# Fitting a nanobody to single-stranded DNA-binding protein

The target is a single-stranded DNA-binding protein from Pseudomonadota, or possibly one domain of it. Its site spans several strands and loops, mixing hydrophobic patches with charged side chains.

Target sequence: MLKVSIIDGHHQPQSRNTQKGVRYFQNAYVDLGGAYPQHIELPIKAPSEAHPIGDYNVSISSFQVGRYKNLELNPFELSLDPASKAKAQ

Starting nanobody: QVQLVESGGGLVQAGGSLRLSCAASGSDSVMNNMGWYRQAPGKQRELVAAITINGGTAYADSVKGRFTISRGNAKNTVYLQMNSLSVEDTAVYYCAAIEMLVLGLVTEEEYYDYWGQGTQVTVSS

Modelled complex:
């Protein structure tokens, strides 16, 4: 499973101004099977759509064979499923 | 402000080669995705090739085997080596980049935040 973590203290929505306007994101950490998680900037459509702190799996539906016949993961259209609800509060 | 500057365009005979270069400036970050798009007269802009920070690539079917995208030694520099050129390759070629450190290779142009001014490639028969 491809795990993405939103971590307390790093989870707040961020923004970046670009040529095409404002991009919103959260800092996140992805486990690629190496010695340590890798930092990514997870796109979100608005600050109100920020993911809660927690661990997520990238849904298999986020992967497609693209028009260039390669396996694609579009980072701007990821679906994340919560990996666990071990903690109610 | 991120700025992309293309170079290497020009006039070339069919069967010839050109190498396009693009450098991004105005950011301390490595651009996660960089790519080349082209627009021929009367056509929609289309992806030519894209490359991630880790070297993953995608190519349009029309250029596979003839064009190669690569990252340069200099930060945020990419090249497009174009071999076996034909008149159908005549277009304005645009460099494009995504600054955000995203997971994966992006081939949809609407997600590319930064664009160069374009460089003309003209292939004569």
């Amino acid at each position: 499973m491809l795990k993405v973590s939103i971590i307390d203290g790093h989870h707040q929505p961020q923004s970046r101004n670009t040529q095409k306007g404002v991009r919103y994101f959260q800092n996140a950490y992805v486990d690629l099977g190496g010695a340590y998680p890798q930092h990514i900037e997870l796109p979100i459509k608005a600050p109100s759509e920020a993911h809660p702190i927690g661990d997520y799996n990238v849904s298999i539906s986020s992967f497609q064979v693209g028009r260039y016949k390669n396996l694609e993961l579009n980072p701007f259209e990821l679906s994340l499923d919560p990996a666990s609800k071990a903690k109610a509060q | 402000q991120v700025q992309l500057v293309e170079s290497g365009g020009g006039l070339v005979q069919a069967g010839g080669s050109l190498r396009l270069s693009c450098a991004a400036s105005g950011s301390d970050s490595v651009m996660n995705n960089m790519g080349w798009y082209r627009q021929a007269p009367g056509k929609q802009r289309e992806l030519v090739a894209a490359i991630t920070i880790n070297g993953g690539t995608a190519y349009a079917d029309s250029v596979k085997g003839r064009f190669t995208i690569s990252r340069g030694n200099a930060k945020n520099t990419v090249y497009l080596q174009m071999n076996s050129l034909s008149v159908e390759d005549t277009a304005v070629y645009y460099c494009a980049a995504i600054e955000m450190l995203v997971l994966g290779l992006v081939t949809e142009e609407e997600y590319y935040d930064y664009w160069g001014q374009g460089t003309q490639v003209t292939v004569s028969s």

Residues are numbered sequentially along each chain, rather than by an antibody scheme. All structures and binding effects here are computed, not measured. Each trial makes one substitution in the running best, and only improvements are carried forward.

## CDR3, the main contact loop

Problem: Does T to V at position 107, where the binder's threonine has no stable target contact, improve on the starting design?

Solution: No, predicted binding is on a par. Valine only grazes target R67.

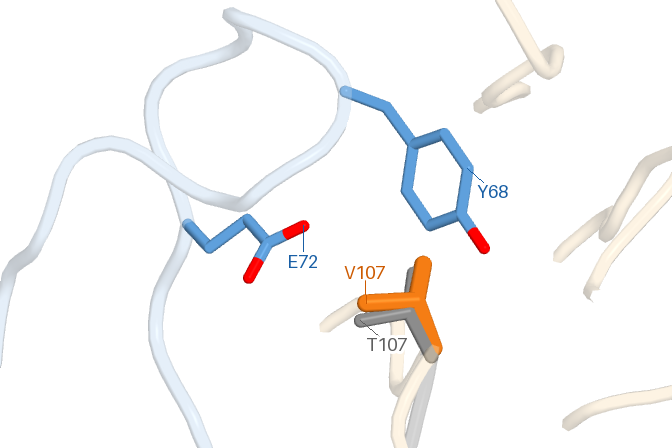
T to V at position 107, with the old side chain gray, the new one orange, and target Y68 and E72 blue. The close-ups each come from a single predicted structure, whose polar contacts are dashed; the description keeps to bonds found in a majority of the models.

Problem: Binder V102 rests against target P43, P75 and F76. Gain, loss or no change from V to I at position 102?

Solution: No real change is predicted. Isoleucine keeps target P75 and F76, so a similar branched hydrophobe seems acceptable.

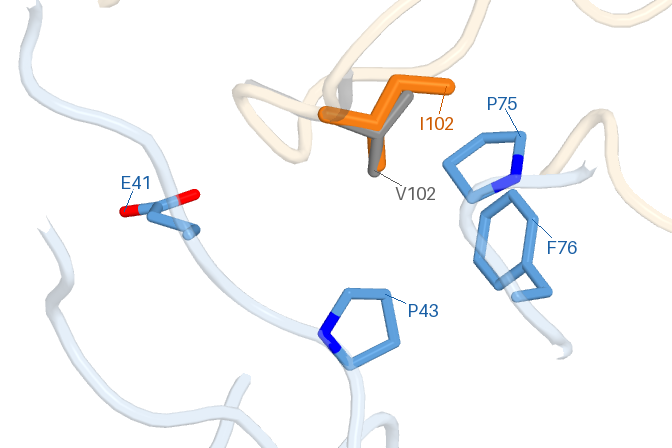
V to I at position 102, with target P43, P75 and F76.

Problem: Binder E110 has a backbone hydrogen bond to target R23. Would E to Q at position 110 strengthen the grip?

Solution: No, modelled binding stays roughly where it was. Glutamine merely brushes target R23, and binder E109 loses its bond to target K20, suggesting these bonds are dispensable.

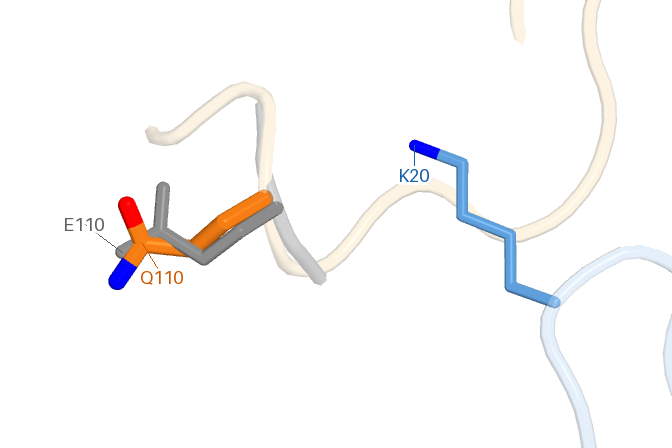
E to Q at position 110, with target K20.

Problem: Binder E108 skims target N74. Does E to N at position 108 gain or lose affinity?

Solution: Neither; predicted affinity is conserved. Asparagine finds no lasting contact, but there was little to lose.

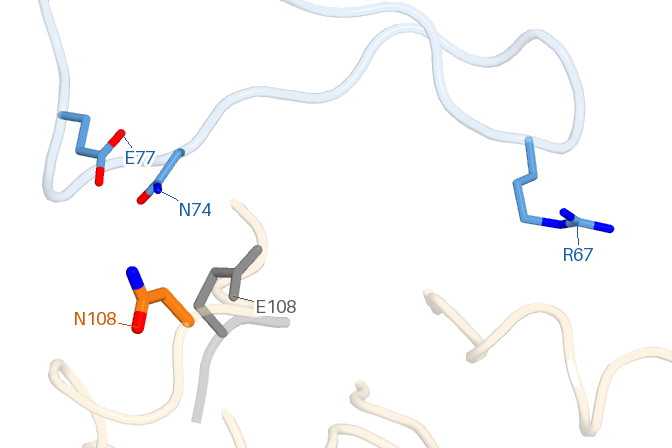
E to N at position 108, with target R67, N74 and E77.

Problem: Binder M100 nestles among target R23, F25, E41 and P43. Does M to E at position 100 improve binding?

Solution: No, predicted binding declines. The variant cannot be placed reliably, but glutamate plausibly sacrifices hydrophobic packing and repels target E41.

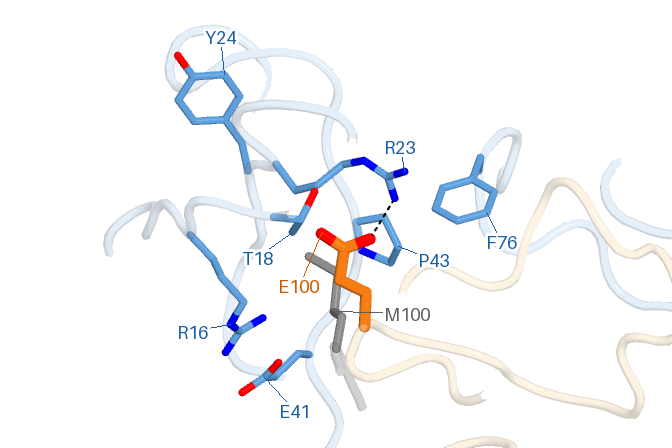
M to E at position 100, with target R23, E41 and P43.

Problem: Binder L103 leans on target L73. Gain, loss or no change from L to F at position 103?

Solution: Essentially no change is predicted. The ring meets target V30 and I40 instead, apparently an even trade of hydrophobic contacts.

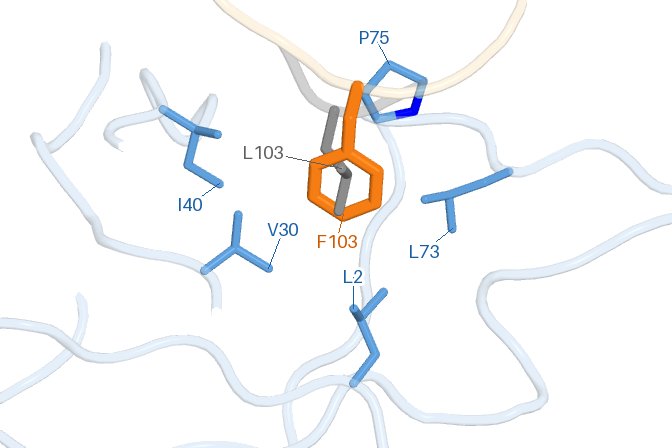
L to F at position 103, with target V30, I40 and L73.

## CDR2 and the target strand beside CDR3

Problem: Binder Y59, in CDR2, just reaches target Y68. Would Y to F at position 59 tighten the grip?

Solution: No, computed binding holds about level. The faint contact persists, so the hydroxyl seems unnecessary. Binder E109 loses its bond to target K20.

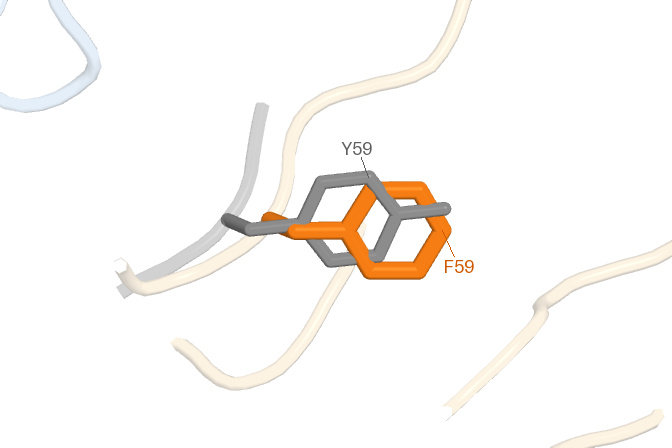
Y to F at position 59, with no target residue near enough to draw.

Problem: Binder L101 lies along target H39, I40 and E41, hydrogen bonding to E41 through its backbone. Does L to N at position 101 gain or lose affinity?

Solution: It gains predicted affinity and becomes the running best. Asparagine keeps the bonds to target E41 and adds one to the backbone of target H39, so an amide probably suits this strand's available backbone better than leucine does.

Elsewhere, binder L105 pairs backbones with target L73, and binder E99 bonds to target R16. Binder E109 and E110 lose their bonds to target K20 and R23.

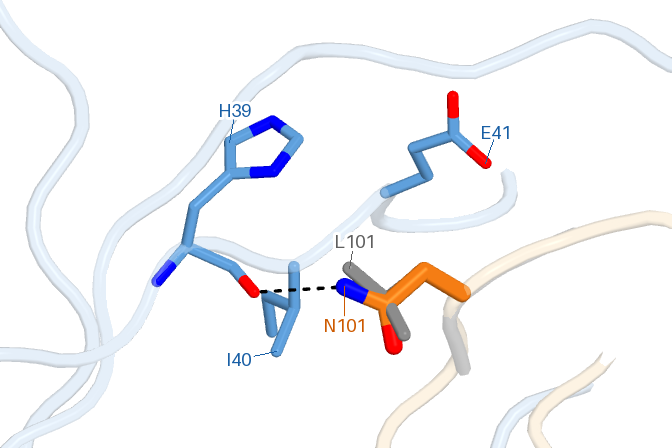
L to N at position 101, with target H39, I40 and E41.

## CDR3 across the target's strands and loops

Problem: Binder V102 now sits against target P43 and P75. Does V to R at position 102 improve on the running best?

Solution: No, predicted binding falls sharply. No dependable pose emerges, though a long, charged side chain probably fits poorly against these prolines.

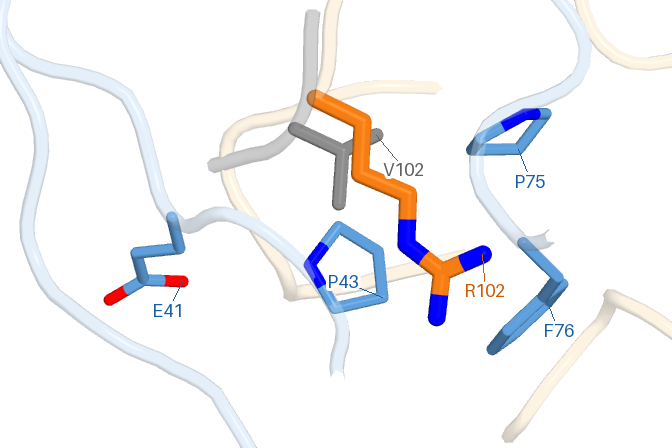
V to R at position 102, with target P43, P75 and F76.

Problem: Binder Y112 makes a backbone hydrogen bond to target K20. Gain, loss or no change from Y to E at position 112?

Solution: A large predicted loss, with the pose left uncertain. The contacts do not explain it, since glutamate could make the same backbone bond.

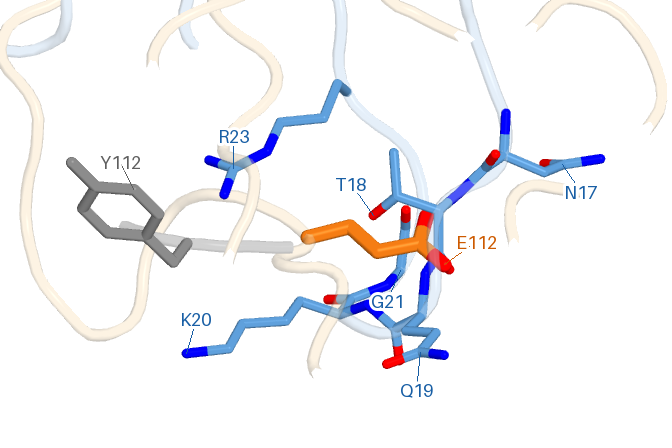
Y to E at position 112, overlaid on the earlier design's pose, with target Q19, K20 and R23.

Problem: Binder E108 now brushes target Q64 and N74. Would E to S at position 108 strengthen the grip?

Solution: No, modelled binding stays about the same. Serine makes no persistent contact, again suggesting that glutamate contributes little.

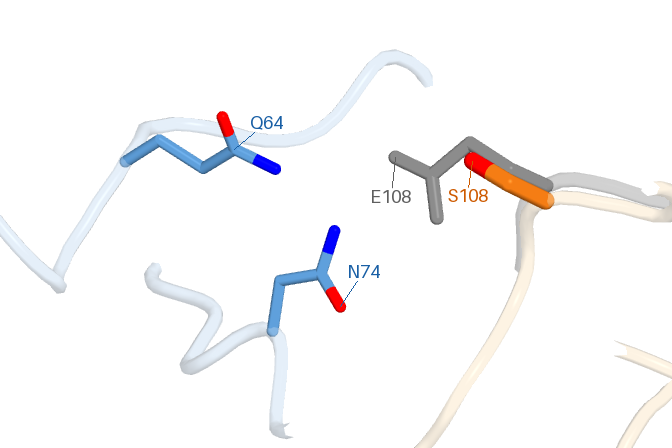
E to S at position 108, with target Q64 and N74.

Problem: Binder M100 still contacts target R23, F25, E41 and P43. With binder N101 in place, does M to E at position 100 gain or lose affinity?

Solution: It loses predicted affinity again and has no trustworthy pose. The neighbouring asparagine apparently cannot make up for methionine's packing.

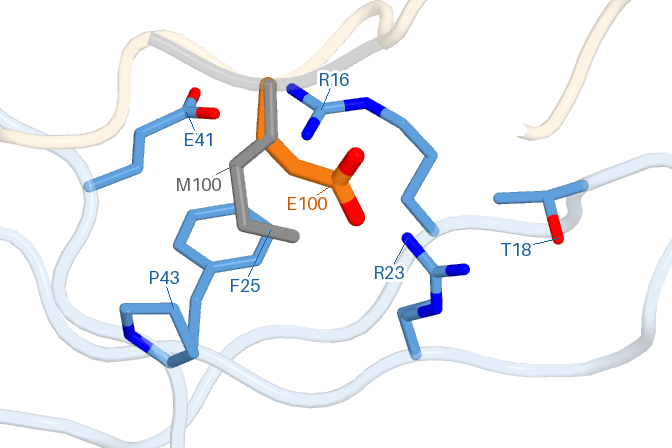
M to E at position 100, with target R23, F25, E41 and P43.

Problem: Binder E108 remains in light contact with target Q64 and N74. Does E to G at position 108 improve binding?

Solution: Yes, predicted binding improves, and glycine joins the running best. It only grazes target R67, but target N74 now packs against binder V106 and hydrogen bonds with binder Y111, which releases target E77. Binder N101 loses its packing against target E41, and binder Y112 its bond to target K20.

Asparagine and serine also removed the charge without helping, so glycine's backbone freedom or tiny size is the likelier cause.

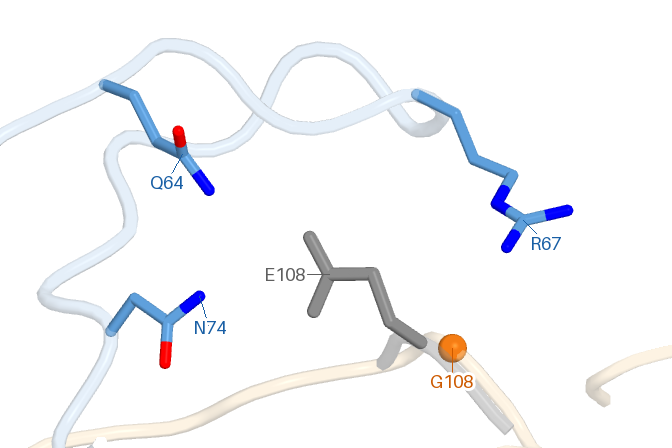
E to G at position 108, with target Q64, R67 and N74.

Problem: Binder T107 now rests on target Y68 and hydrogen bonds to target E72. Gain, loss or no change from T to H at position 107?

Solution: A predicted loss. Histidine keeps both partners, but binder E99 and L105 lose their backbone bonds, and binder V106 leaves target N74. The larger ring may nudge the loop out of place.

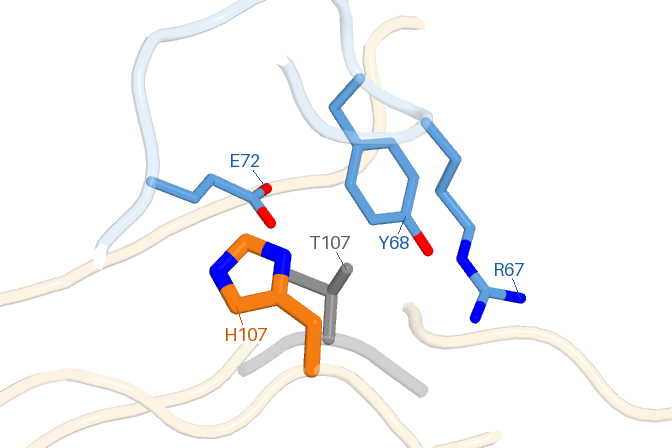
T to H at position 107, with target R67, Y68 and E72.

Problem: Binder Y111 lies against target F76, hydrogen bonds to target N74 and has a backbone bond to target R23. Would Y to L at position 111 strengthen the grip?

Solution: No, it weakens the predicted grip. Leucine retains target R23 and F76 but lacks a hydroxyl for target N74, which also loses contact with binder V106. That likely matters, although backbone bonds shift elsewhere too.

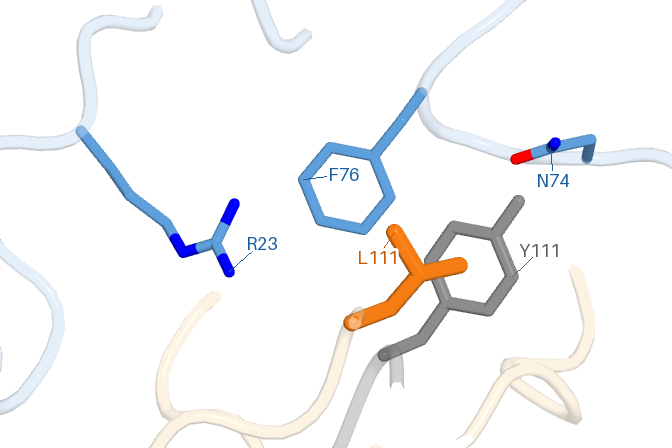
Y to L at position 111, with target R23, N74 and F76.

Problem: Binder N101 bonds to target E41 and the backbone of target H39. Does N to D at position 101 gain or lose affinity?

Solution: It loses predicted affinity. The backbone bonds to target E41 survive, but the bond to target H39 disappears. Aspartate lacks asparagine's hydrogen bond donor, a likely cause, and its charge may repel target E41.

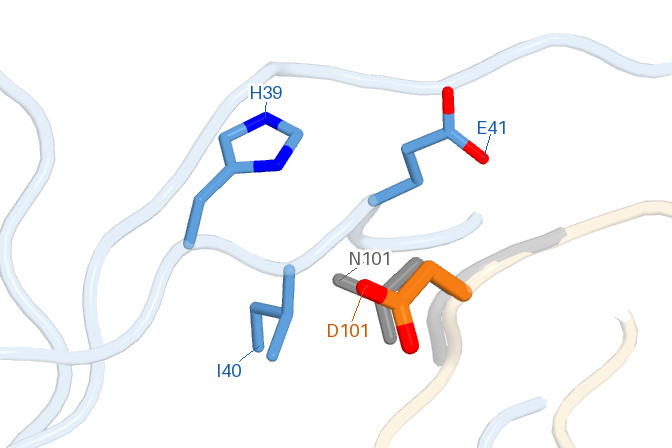
N to D at position 101, with target H39, I40 and E41.

## Packing surfaces in CDR2 and CDR3

Problem: Binder N54, in CDR2, scarcely reaches target L32. Does N to Q at position 54 improve binding?

Solution: Yes, predicted binding improves, making this the running best. Glutamine settles against target L32, probably because it is a carbon longer. Binder N101 also regains its packing against target E41, and binder E110 forms a backbone bond to target K20.

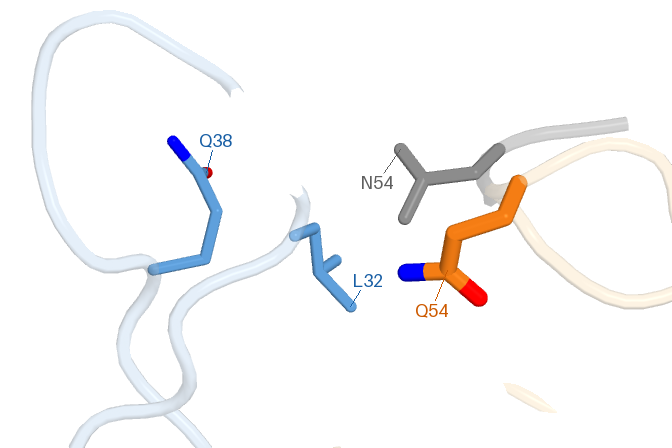
N to Q at position 54, with target L32 and Q38.

Problem: Binder G108 now has no consistent target contact. Gain, loss or no change from G to W at position 108?

Solution: A large predicted loss. Tryptophan presses against target E72 and N74, while binder V106 loses target N74. Its bulk may disrupt the loop shape that glycine allows, outweighing the new contacts.

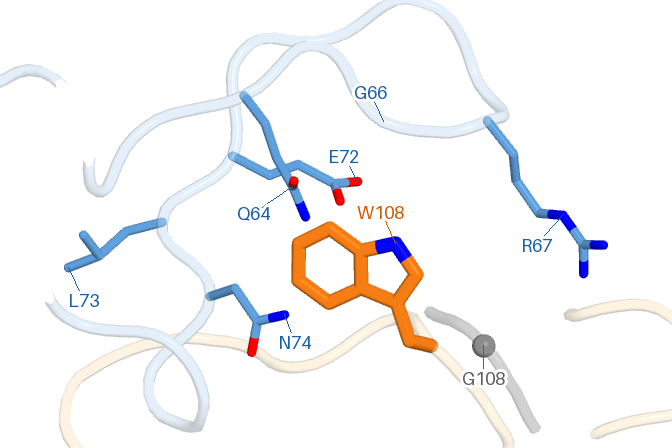
G to W at position 108, with target R67, E72 and N74.

Problem: Binder V102 still meets target P43 and P75. Would V to S at position 102 strengthen the grip?

Solution: No, the modelled grip weakens greatly. Serine keeps target P75 but loses P43. Binder M100 slips off target E41, and binder S29 switches its hydrogen bond from target R16 to E41. Serine is probably too small and polar for this patch.

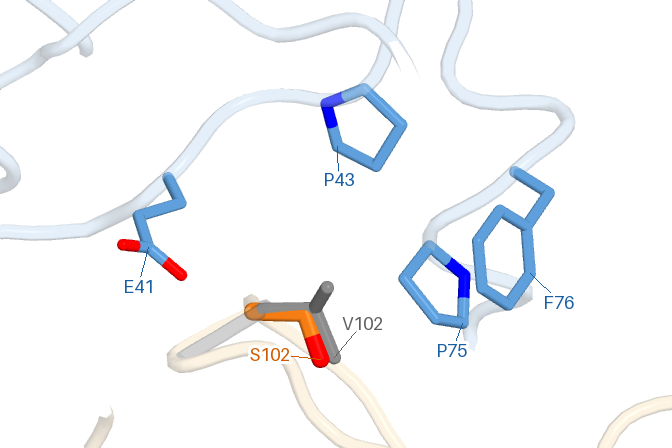
V to S at position 102, with target E41, P43 and P75.

## What this target wants

The overall best design carries L to N at position 101, E to G at position 108 and N to Q at position 54. It is predicted to bind far better than the start, with moderate confidence in its modelled interface.

Final nanobody: QVQLVESGGGLVQAGGSLRLSCAASGSDSVMNNMGWYRQAPGKQRELVAAITIQGGTAYADSVKGRFTISRGNAKNTVYLQMNSLSVEDTAVYYCAAIEMNVLGLVTGEEYYDYWGQGTQVTVSS

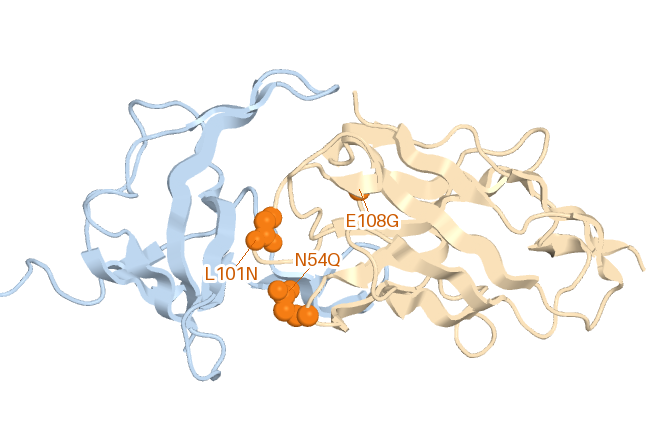
The final complex, with the target pale blue, the binder pale orange and the changed side chains as orange spheres.

The predictions favor an interface carried by CDR3, with a hydrophobic centre: methionine at binder position 100 against target F25 and P43, valine or isoleucine at 102 by target P75, and leucine or phenylalanine at 103.

Around that centre, they favor an asparagine donor at binder position 101 for the backbone of target H39, tyrosine at 111 for target N74 and F76, and glutamine at 54 to reach target L32. They also favor a compact side chain at 107, glycine at 108 and keeping tyrosine at 112. Binder D113 forms a salt bridge with target R23, though no trial tests it.

The predictions argue against acidic side chains at binder positions 100, 101 and 112, arginine or serine at 102, and bulky rings at 107 and 108.